The antibody Fv studied here covers a patch of strands, loops and a short helix on the MSP domain of human motile sperm domain-containing protein 2. This surface mixes charged side chains with small nonpolar spots and exposed backbone.

Target sequence: LLHISPAEELYFGSTESGEKKTLIVLTNVTKNIVAFKVRTTAPEKYRVKPSNSSCDPGASVDIVVSPHGGLTVSAQDRFLIMAAEMEQSSGTGPAELTQFWKEVPRNKVMEHRLRCHTV

Starting design: VH: QVQLQQSGPRLVRPSQTLSLTCAISGDSVDDTDLAWSWIRQSPSRGLEWLGRTFYLSQWHNDYAVSVKSRITVNPDTSRNQFTLQLNSVTPEDTALYYCARTNQDEDVDLRFAFAYWGQGTLVTVSS VL: QSALTQPASVSGSPGQSITISCTGTSSDDLRGAYVNWYQQHPDKAPKVLLYENDKRPSGVSSRFSGSKSGNTASLTISGLQAEDQADYHCSSVTKDGKTVFGGGTKLTVL

Structure prediction before any mutation:
Amino acid sequence: LLHISPAEELYFGSTESGEKKTLIVLTNVTKNIVAFKVRTTAPEKYRVKPSNSSCDPGASVDIVVSPHGGLTVSAQDRFLIMAAEMEQSSGTGPAELTQFWKEVPRNKVMEHRLRCHTV
Amino acid sequence: QVQLQQSGPRLVRPSQTLSLTCAISGDSVDDTDLAWSWIRQSPSRGLEWLGRTFYLSQWHNDYAVSVKSRITVNPDTSRNQFTLQLNSVTPEDTALYYCARTNQDEDVDLRFAFAYWGQGTLVTVSS
Amino acid sequence: QSALTQPASVSGSPGQSITISCTGTSSDDLRGAYVNWYQQHPDKAPKVLLYENDKRPSGVSSRFSGSKSGNTASLTISGLQAEDQADYHCSSVTKDGKTVFGGGTKLTVL
Repeated sequence: LLHISPAEELYFGSTESGEKKTLIVLTNVTKNIVAFKVRTTAPEKYRVKPSNSSCDPGASVDIVVSPHGGLTVSAQDRFLIMAAEMEQSSGTGPAELTQFWKEVPRNKVMEHRLRCHTV
Repeated sequence: QVQLQQSGPRLVRPSQTLSLTCAISGDSVDDTDLAWSWIRQSPSRGLEWLGRTFYLSQWHNDYAVSVKSRITVNPDTSRNQFTLQLNSVTPEDTALYYCARTNQDEDVDLRFAFAYWGQGTLVTVSS
Repeated sequence: QSALTQPASVSGSPGQSITISCTGTSSDDLRGAYVNWYQQHPDKAPKVLLYENDKRPSGVSSRFSGSKSGNTASLTISGLQAEDQADYHCSSVTKDGKTVFGGGTKLTVL
């Protein structure tokens, strides 16, 4: 459904301000809109933007992942990308995505796990 | 429409295990957007978060350092509920116990806020 | 000891404005973290008053406002009313992802 970069491990680098962050790039390799969610085993530690959205056919979406200010990245933290194809005529606003995730069959959902590397 | 209904004993003897149940209606305990917490309140310590459970491909738990060695929070999908077990209680564990729900989705109102609470259960630990 | 410090009590007269502070015990506890505020009347569960520092849920009066600067968050109640007499709690998240509450502030309306 999606090409995911990085494929296995997130590396958090510091910015000039001292914030740690990393980037996940999702590329939709299908002919349909792909809905996606990003979840983590430590949800209160991270800001993920966007975390619940869609990707048009052939497009890419950049997802910025950063710990909340001052929070510590742990090598035990995991991220899960959940994705599923939508009907091409579907709306993709927040209400439509919420309804889609309630209705989508579990066997239509792709799951991809990412680990965290610490410096 | 979301409702959290607590049950469990109100008197527990020292050294025993405190067990409370929170039954959920209007949501599913295994909803990947939600997290389920126990919070207690006493006059001397105020509100104190004890721990949470949530489902993400498997069950995860996160506990306050102060109770980590004694606490277990268990989900039960068949009954749509979650429980608190606090082992080896002392009179210092006397408190009003609440269950509560948060939403972890970045794009919802009240993100990470405890917007839904059970009715509270006053538990006394005494001989 | 609580990771978040609140004054134990504050008071004001009807119509006045008051501010309740919430300060991290370590100098960076609240830096970059979100703060939530809860109002609690006697014998009731806490109710969300503000979330994400300054956002009001539907149904919460615009008399309640919030701010955060550095390691201190503030709740301001303008146009104080008798029914504002309650306990007020701040909360946030530690570096390890644990939820913490302040010690609470009892507001008395004189």

All structures and binding outcomes are predictions, with no affinity measurements behind them. Residues are numbered sequentially along each chain, not by an antibody scheme. Each trial modifies the working design, the best so far, and is compared with it.

## Trial 1

What does light-chain Gly32 to Thr do in CDR-L1?

Prediction: Predicted affinity is about the same. Glycine hydrogen-bonds to the backbone of target Gly69. Threonine also bonds there and adds packing, without evident benefit, so glycine stays.

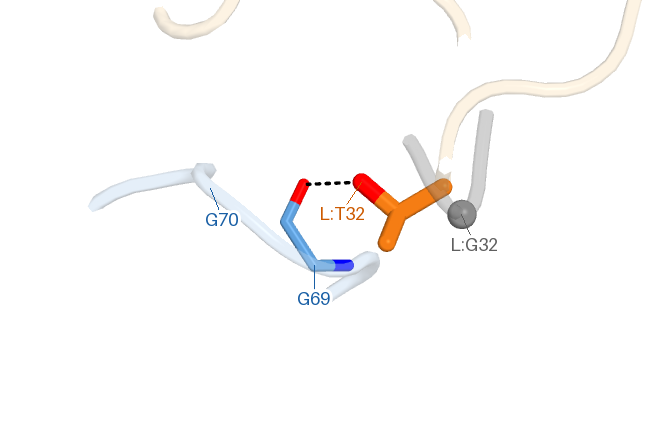
Light-chain Gly32 to Thr near target Gly69 and Gly70, with the old residue gray, the new orange and the target blue. Only one of the repeated predictions is pictured each time, with dashes for its possible hydrogen bonds; the text counts only contacts that most of the models share.

## Trial 2

What follows from heavy-chain Arg111 to Tyr in CDR-H3 with light-chain Asp96 to Glu in CDR-L3?

Prediction: The pair lowers predicted affinity and is dropped. Arg111 only grazes target His68, whereas tyrosine hydrogen-bonds to target Arg47 and the Pro43 backbone. Light-chain Glu96 makes no lasting contact. CDR-L1 loses contacts with target His68 and Gly69, which may outweigh the new bonds.

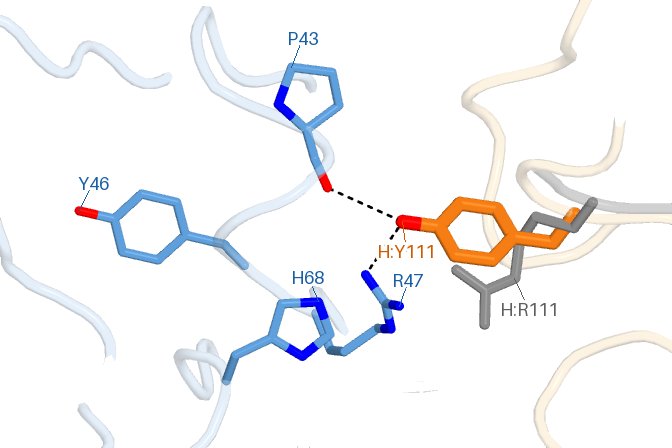
Heavy-chain Arg111 to Tyr near target Pro43, Tyr46, Arg47 and His68.

## Trial 3

How does heavy-chain Phe112 to Trp fare in CDR-H3?

Prediction: Predicted affinity barely moves. Both rings rest on target Pro43 and Glu44, and tryptophan's extra hydrogen bond to the Pro43 backbone seems to add little. Phenylalanine stays.

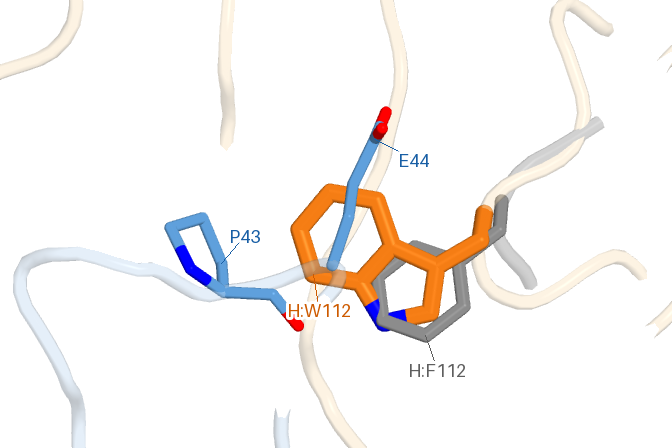
Heavy-chain Phe112 to Trp beside target Pro43 and Glu44.

## Trial 4

What about heavy-chain Leu56 to Phe, Gln104 to Asp and Asp107 to Glu, with light-chain Ala33 to Gly?

Prediction: Predicted affinity is far lower, and none is kept. In the working design, Leu56 in CDR-H2 nestles against target Arg39, Thr40, Thr41 and Leu80, while Gln104 in CDR-H3 meets target Pro43. The variant cannot be placed reliably, so its contacts offer no explanation.

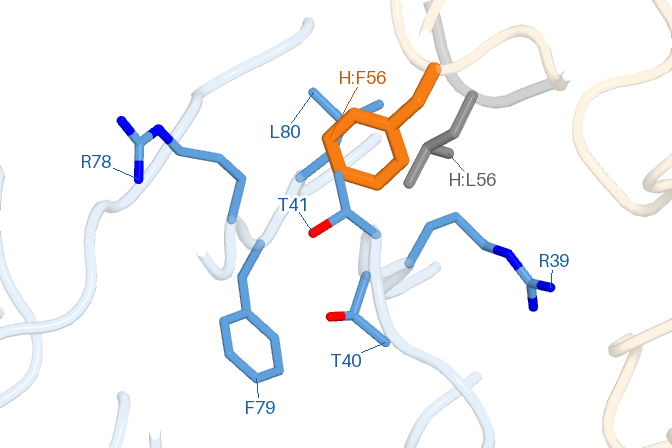
Heavy-chain Leu56 to Phe with target Arg39, Thr40, Thr41 and Leu80.

## Trial 5

What does light-chain Asp96 to Ser do?

Prediction: It leaves predicted affinity essentially unchanged. Either residue only brushes target Lys45 and Leu71, suggesting that this peripheral charge matters little. Aspartate stays.

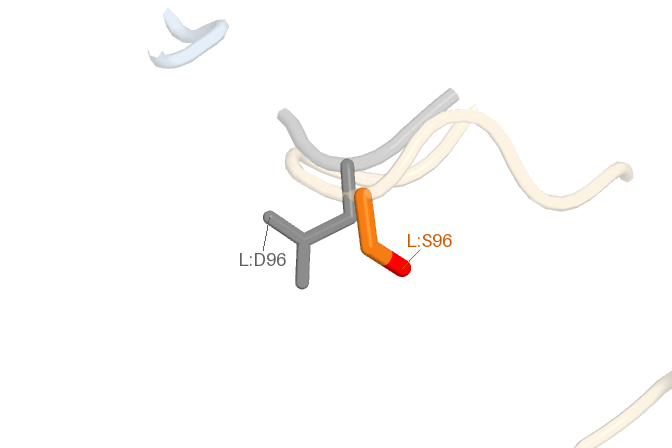
Light-chain Asp96 to Ser, with no target residue close enough to draw.

## Trial 6

How does heavy-chain Leu110 to Ile fare in CDR-H3?

Prediction: Predicted affinity is slightly lower, so leucine stays. Neither residue consistently touches the target, but heavy-chain Phe112 loses its packing against target Pro43 and Glu44. Branching nearer the backbone may shift the loop.

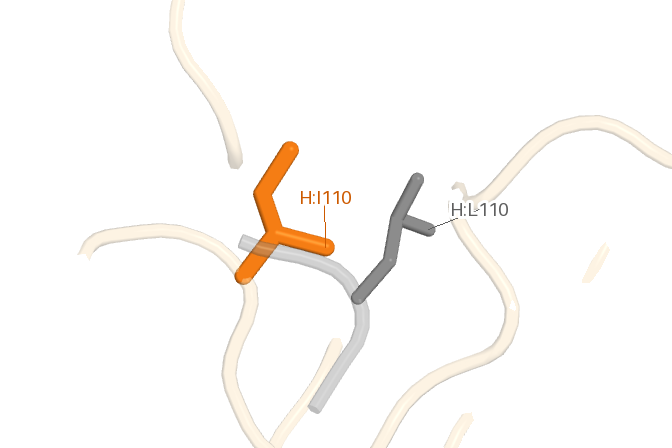
Heavy-chain Leu110 to Ile, with no target residue close enough to draw.

## Trial 7

What follows from heavy-chain Arg52 to Tyr in CDR-H2 with light-chain Gly97 to Lys in CDR-L3?

Prediction: Predicted affinity is lower, and both are dropped. Tyrosine cannot reproduce arginine's salt bridge to target Glu44, and lysine adds positive charge at a site near target Lys45. Either could hurt, but the modelled arrangement is too uncertain to tell.

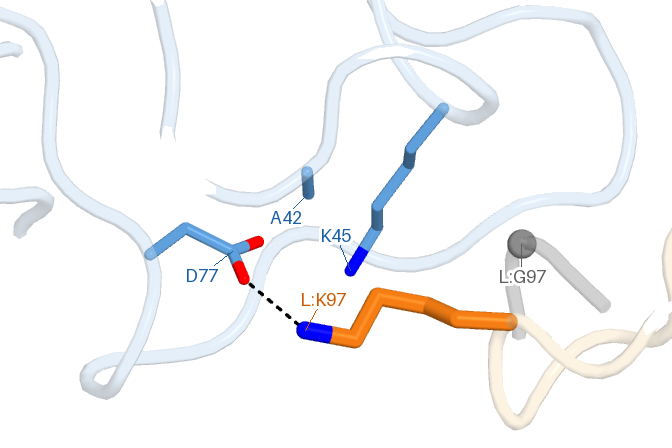
Light-chain Gly97 to Lys with target Ala42, Lys45 and Asp77.

## Trial 8

What does heavy-chain Phe112 to Tyr do?

Prediction: Predicted affinity holds level, and phenylalanine stays. Tyrosine keeps the ring packing and hydrogen-bonds to the target backbone at Pro43 and Tyr46. Bonds lost elsewhere, to target Glu44 and Glu111, may offset this.

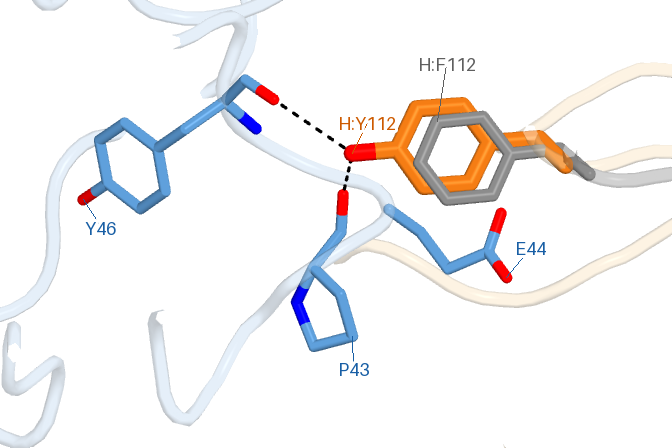
Heavy-chain Phe112 to Tyr beside target Pro43, Glu44 and Tyr46.

## Trial 9

How does heavy-chain Gln104 to Asp fare alone?

Prediction: It lowers predicted affinity and is discarded. Both residues touch target Pro43, but heavy-chain Asp105 loses its salt bridge to target Arg39. A second acid next door may disturb that pairing.

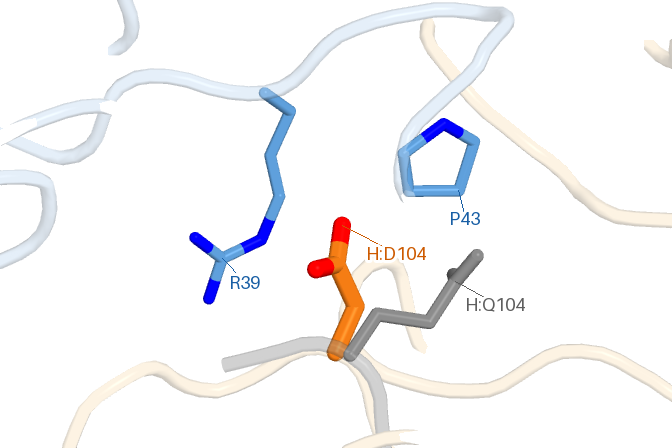
Heavy-chain Gln104 to Asp near target Arg39 and Pro43.

## Trial 10

What does heavy-chain Asp107 to Gln do in CDR-H3?

Prediction: Predicted affinity is higher. Aspartate only skims target Ser51 and Asn52, whereas glutamine bonds to the Asn52 backbone and lies against target Asn52 and Pro94. Its longer, neutral side chain may seat the loop better. Gln107 enters the working design.

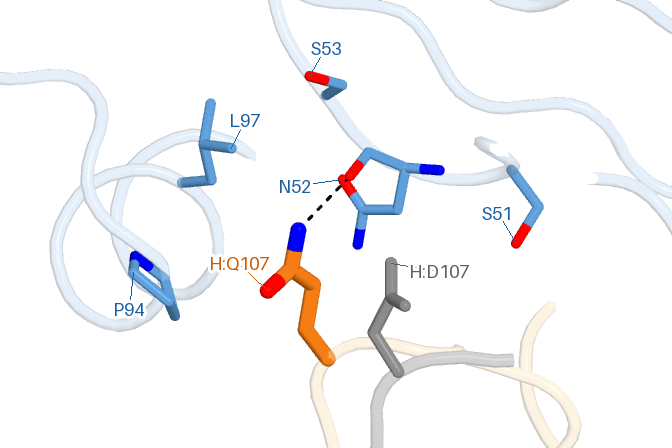
Heavy-chain Asp107 to Gln near target Ser51, Asn52 and Pro94.

## Trial 11

What follows from heavy-chain Glu106 to Ile and Phe112 to Glu, both in CDR-H3?

Prediction: The pair gives far lower predicted affinity and is dropped. Isoleucine lacks the polar side chain of Glu106, which bonds to target Ser51, and an acid replaces the ring beside target Glu44. Lost bonding and repulsion are plausible, though no dependable structure shows either.

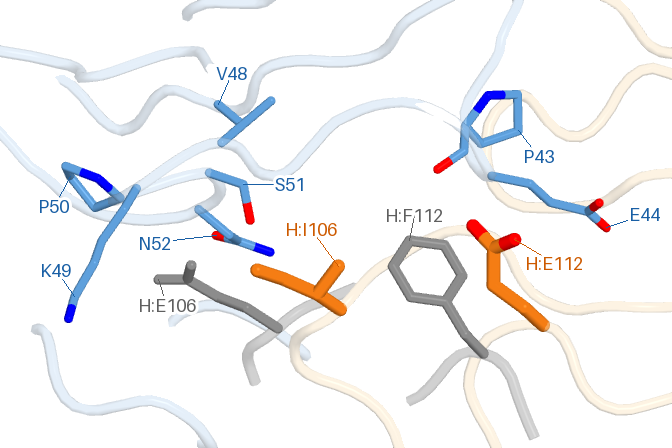
Heavy-chain Glu106 to Ile and Phe112 to Glu with target Pro43, Glu44, Pro50 and Ser51.

## Trial 12

What about heavy-chain Glu106 to His with light-chain Val93 to Tyr in CDR-L3?

Prediction: Predicted affinity is higher, and both are carried forward. Glutamate lies against target Pro50 and Ser51. Histidine's polar ring instead bonds to the target backbone at Pro43 and Tyr46 while touching Pro43, Val48 and Ser51. Tyrosine, like valine, rests on target Glu44. Their separate contributions are unknown.

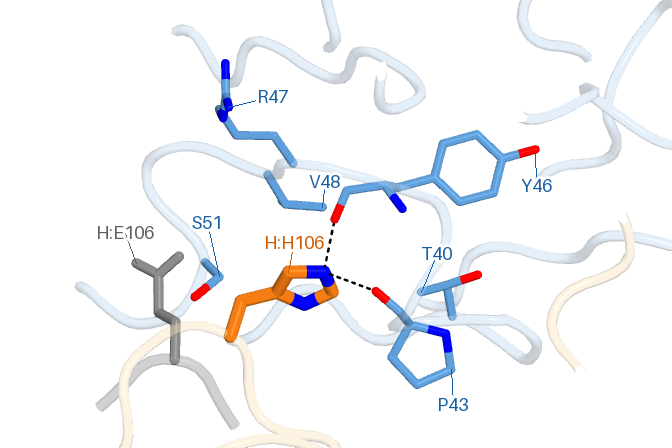
Heavy-chain Glu106 to His near target Pro43, Tyr46 and Val48, with the old binder overlaid on the new pose.

## Trial 13

How do heavy-chain Ala35 to Leu, Gln104 to Asn and Gln107 to Asp fare with light-chain Ala33 to Gly?

Prediction: Together they give higher predicted affinity and join the working design. Leu35 in CDR-H1 reaches target Pro43, which alanine does not hold. Asn104 keeps contact with target Arg39 and Pro43 and bonds to the Thr40 backbone. Asp107 retains glutamine's bonds to target Ser51 and Asn52, while Gly33 stays peripheral. A closer fit around Pro43 may explain the gain, but no substitution is isolated.

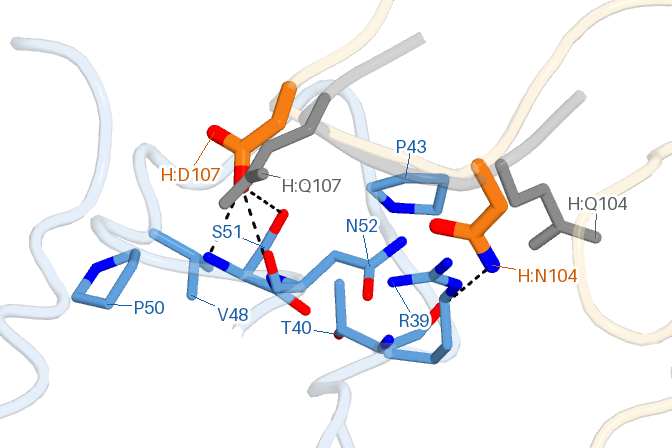
Heavy-chain Gln107 to Asp and Gln104 to Asn near target Arg39, Thr40, Pro43, Ser51 and Asn52.

## Trial 14

What follows from heavy-chain His106 to Thr with light-chain Tyr34 to Thr in CDR-L1?

Prediction: Predicted affinity is lower, so neither is kept. Thr106 trades histidine's bonds to the target backbone at Pro43 and Tyr46 for bonding at Val48. Thr34 scarcely reaches target His68, where tyrosine packs. The smaller side chains probably fill these sites less well.

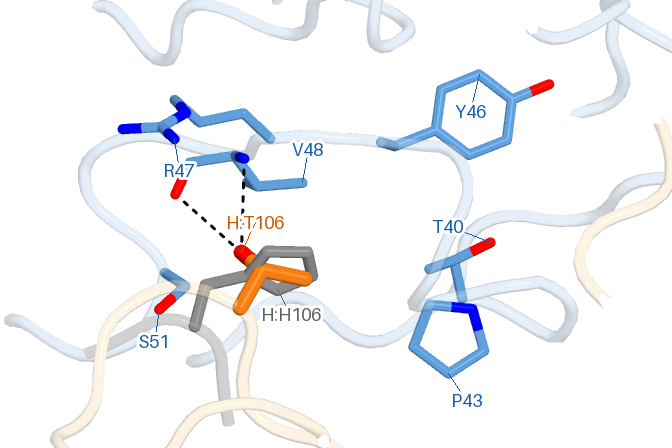
Heavy-chain His106 to Thr near target Pro43, Tyr46 and Val48.

## Trial 15

What about heavy-chain Asn104 to Gln, His106 to Pro and Phe112 to Ser, with light-chain Tyr93 to Val?

Prediction: Predicted affinity is about the same, and the working design stands. Gln104 and Val93 preserve their predecessors' contacts. Proline gives up histidine's hydrogen bonds, and serine loses the packing against target Pro43 and Glu44. The contacts do not explain why these losses are tolerated.

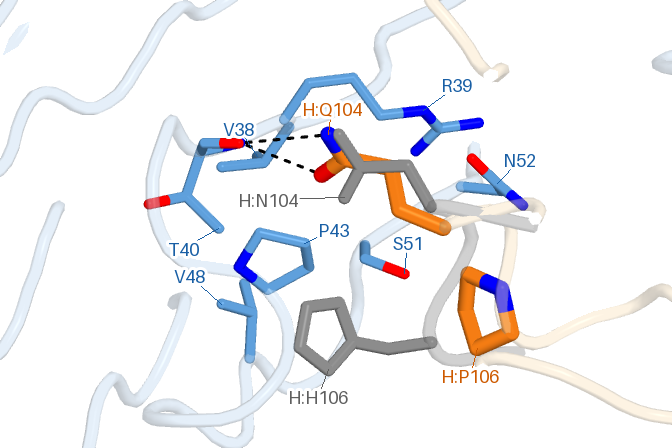
Heavy-chain His106 to Pro and Asn104 to Gln near target Arg39, Thr40, Pro43 and Ser51.

## Trial 16

How do heavy-chain Leu56 to Phe, Asn104 to Asp, Asp105 to Glu and Asp107 to Glu fare?

Prediction: The set gives far lower predicted affinity and is discarded. Phe56 extends to target Arg78 and Phe79, and Asp104 pairs with target Arg39. However, Glu105 loses aspartate's salt bridge to that arginine, and Glu107 loses the bonds to target Ser51 and Asn52. The longer acids may fit poorly despite their unchanged charge.

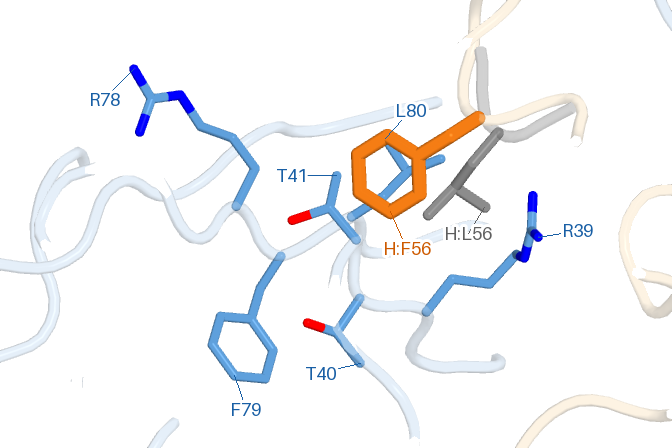
Heavy-chain Leu56 to Phe near target Arg39, Arg78, Phe79 and Leu80.

## Trial 17

What follows from heavy-chain Asn104 to Glu and His106 to Asn, with light-chain Gly32 to Gln and Tyr34 to Gln?

Prediction: Predicted affinity is much lower, and all are dropped. Glu104 gains a salt bridge to target Arg39 as heavy-chain Asp105 loses its own. Asn106 shifts its bonding to target Val48 and Ser51. Gln32 loses the backbone bond to target Gly69, while Gln34 still meets target His68. The new charge pair apparently cannot offset the other changes.

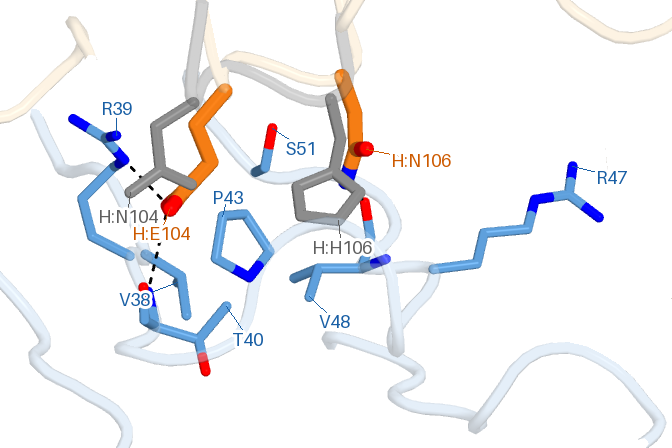
Heavy-chain His106 to Asn and Asn104 to Glu near target Arg39, Pro43, Val48 and Ser51.

## Trial 18

What about heavy-chain Thr102 to Lys and Asn104 to Gln, with light-chain Tyr93 to Val and Asp96 to Ser?

Prediction: Little changes in predicted affinity, so none is adopted. Lys102 in CDR-H3 adds a salt bridge to target Glu44, which Val93 still touches, and Ser96 stays peripheral. Heavy-chain Gln104 and His106 lose bonds to the target backbone at Thr40 and Pro43, respectively, perhaps cancelling the gain.

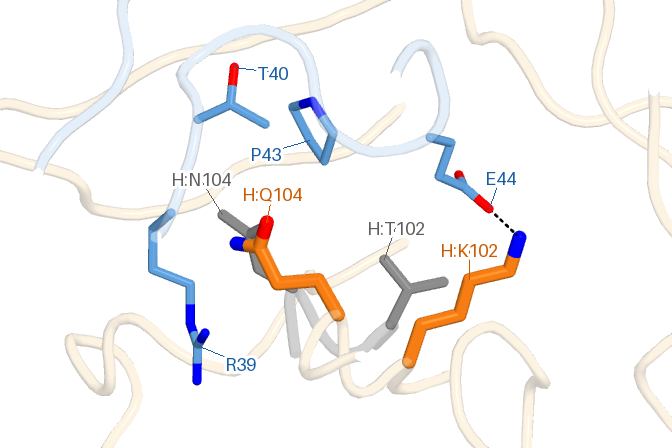
Heavy-chain Asn104 to Gln and Thr102 to Lys near target Arg39, Thr40, Pro43 and Glu44.

## Trial 19

How do heavy-chain Leu56 to His, Asn104 to Tyr and Phe112 to Tyr fare with light-chain Tyr34 to Gln?

Prediction: Predicted affinity is far lower, and the working design stands. His56 loses leucine's packing against target Thr41 and Leu80, Tyr112 only grazes the target, and Gln34 still meets target His68. Tyr104 loses the bond to the target Thr40 backbone, and its bulk may displace heavy-chain Asp105, which lets go of target Arg39 and Ser51.

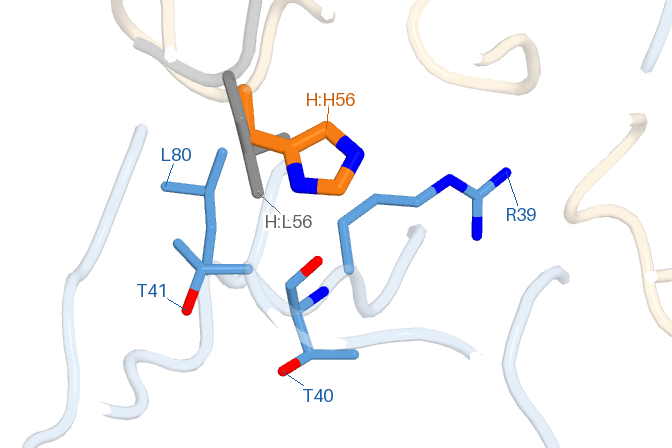
Heavy-chain Leu56 to His near target Arg39, Thr40, Thr41 and Leu80.

## The final design

The best design comes from trial 13, with far higher predicted affinity than the start. It carries heavy-chain Ala35 to Leu, Gln104 to Asn and Glu106 to His, plus light-chain Ala33 to Gly and Val93 to Tyr. Heavy-chain position 107 is back to aspartate.

Final sequence: VH: QVQLQQSGPRLVRPSQTLSLTCAISGDSVDDTDLLWSWIRQSPSRGLEWLGRTFYLSQWHNDYAVSVKSRITVNPDTSRNQFTLQLNSVTPEDTALYYCARTNNDHDVDLRFAFAYWGQGTLVTVSS VL: QSALTQPASVSGSPGQSITISCTGTSSDDLRGGYVNWYQQHPDKAPKVLLYENDKRPSGVSSRFSGSKSGNTASLTISGLQAEDQADYHCSSYTKDGKTVFGGGTKLTVL

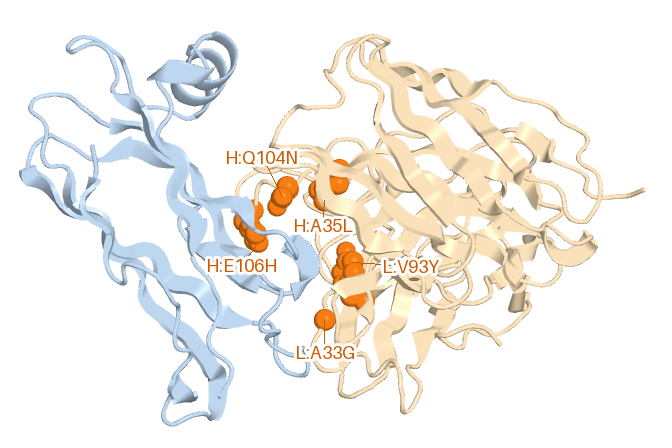
The final complex, with the target pale blue, the binder pale orange and side chains that differ from the start as orange spheres.

## What this target wants

The predictions favor matched charges around a snug contact with target Pro43. Heavy-chain Asp33 pairs with target Lys37 and Arg39, heavy-chain Asp105 with target Arg39, and heavy-chain Arg52 with target Glu44. Heavy-chain Leu35, Asn104, His106 and Phe112 surround the proline, while heavy-chain Leu56 supplies aliphatic packing against target Thr41 and Leu80.

Exposed target backbone suits polar heavy-chain residues: a neutral amide at 104, histidine at 106, and aspartate or glutamine at 107, depending on its neighbors. Light-chain Gly32, Tyr34 and Tyr93 cover target Gly69, His68 and Glu44, respectively. Not every ring is essential, since one combination replaces heavy-chain His106 and Phe112 and light-chain Tyr93 at little predicted cost.

The predictions argue against an acid at heavy-chain 104, which repeatedly accompanies loss of the neighboring salt bridge. Less certainly, because they appear only in combinations, rings at heavy-chain 52 or 56 and glutamate at heavy-chain 105, 107 or 112 are also disfavored. An added hydrogen bond or salt bridge does not by itself ensure higher predicted affinity, so each is worth weighing against the contacts it displaces.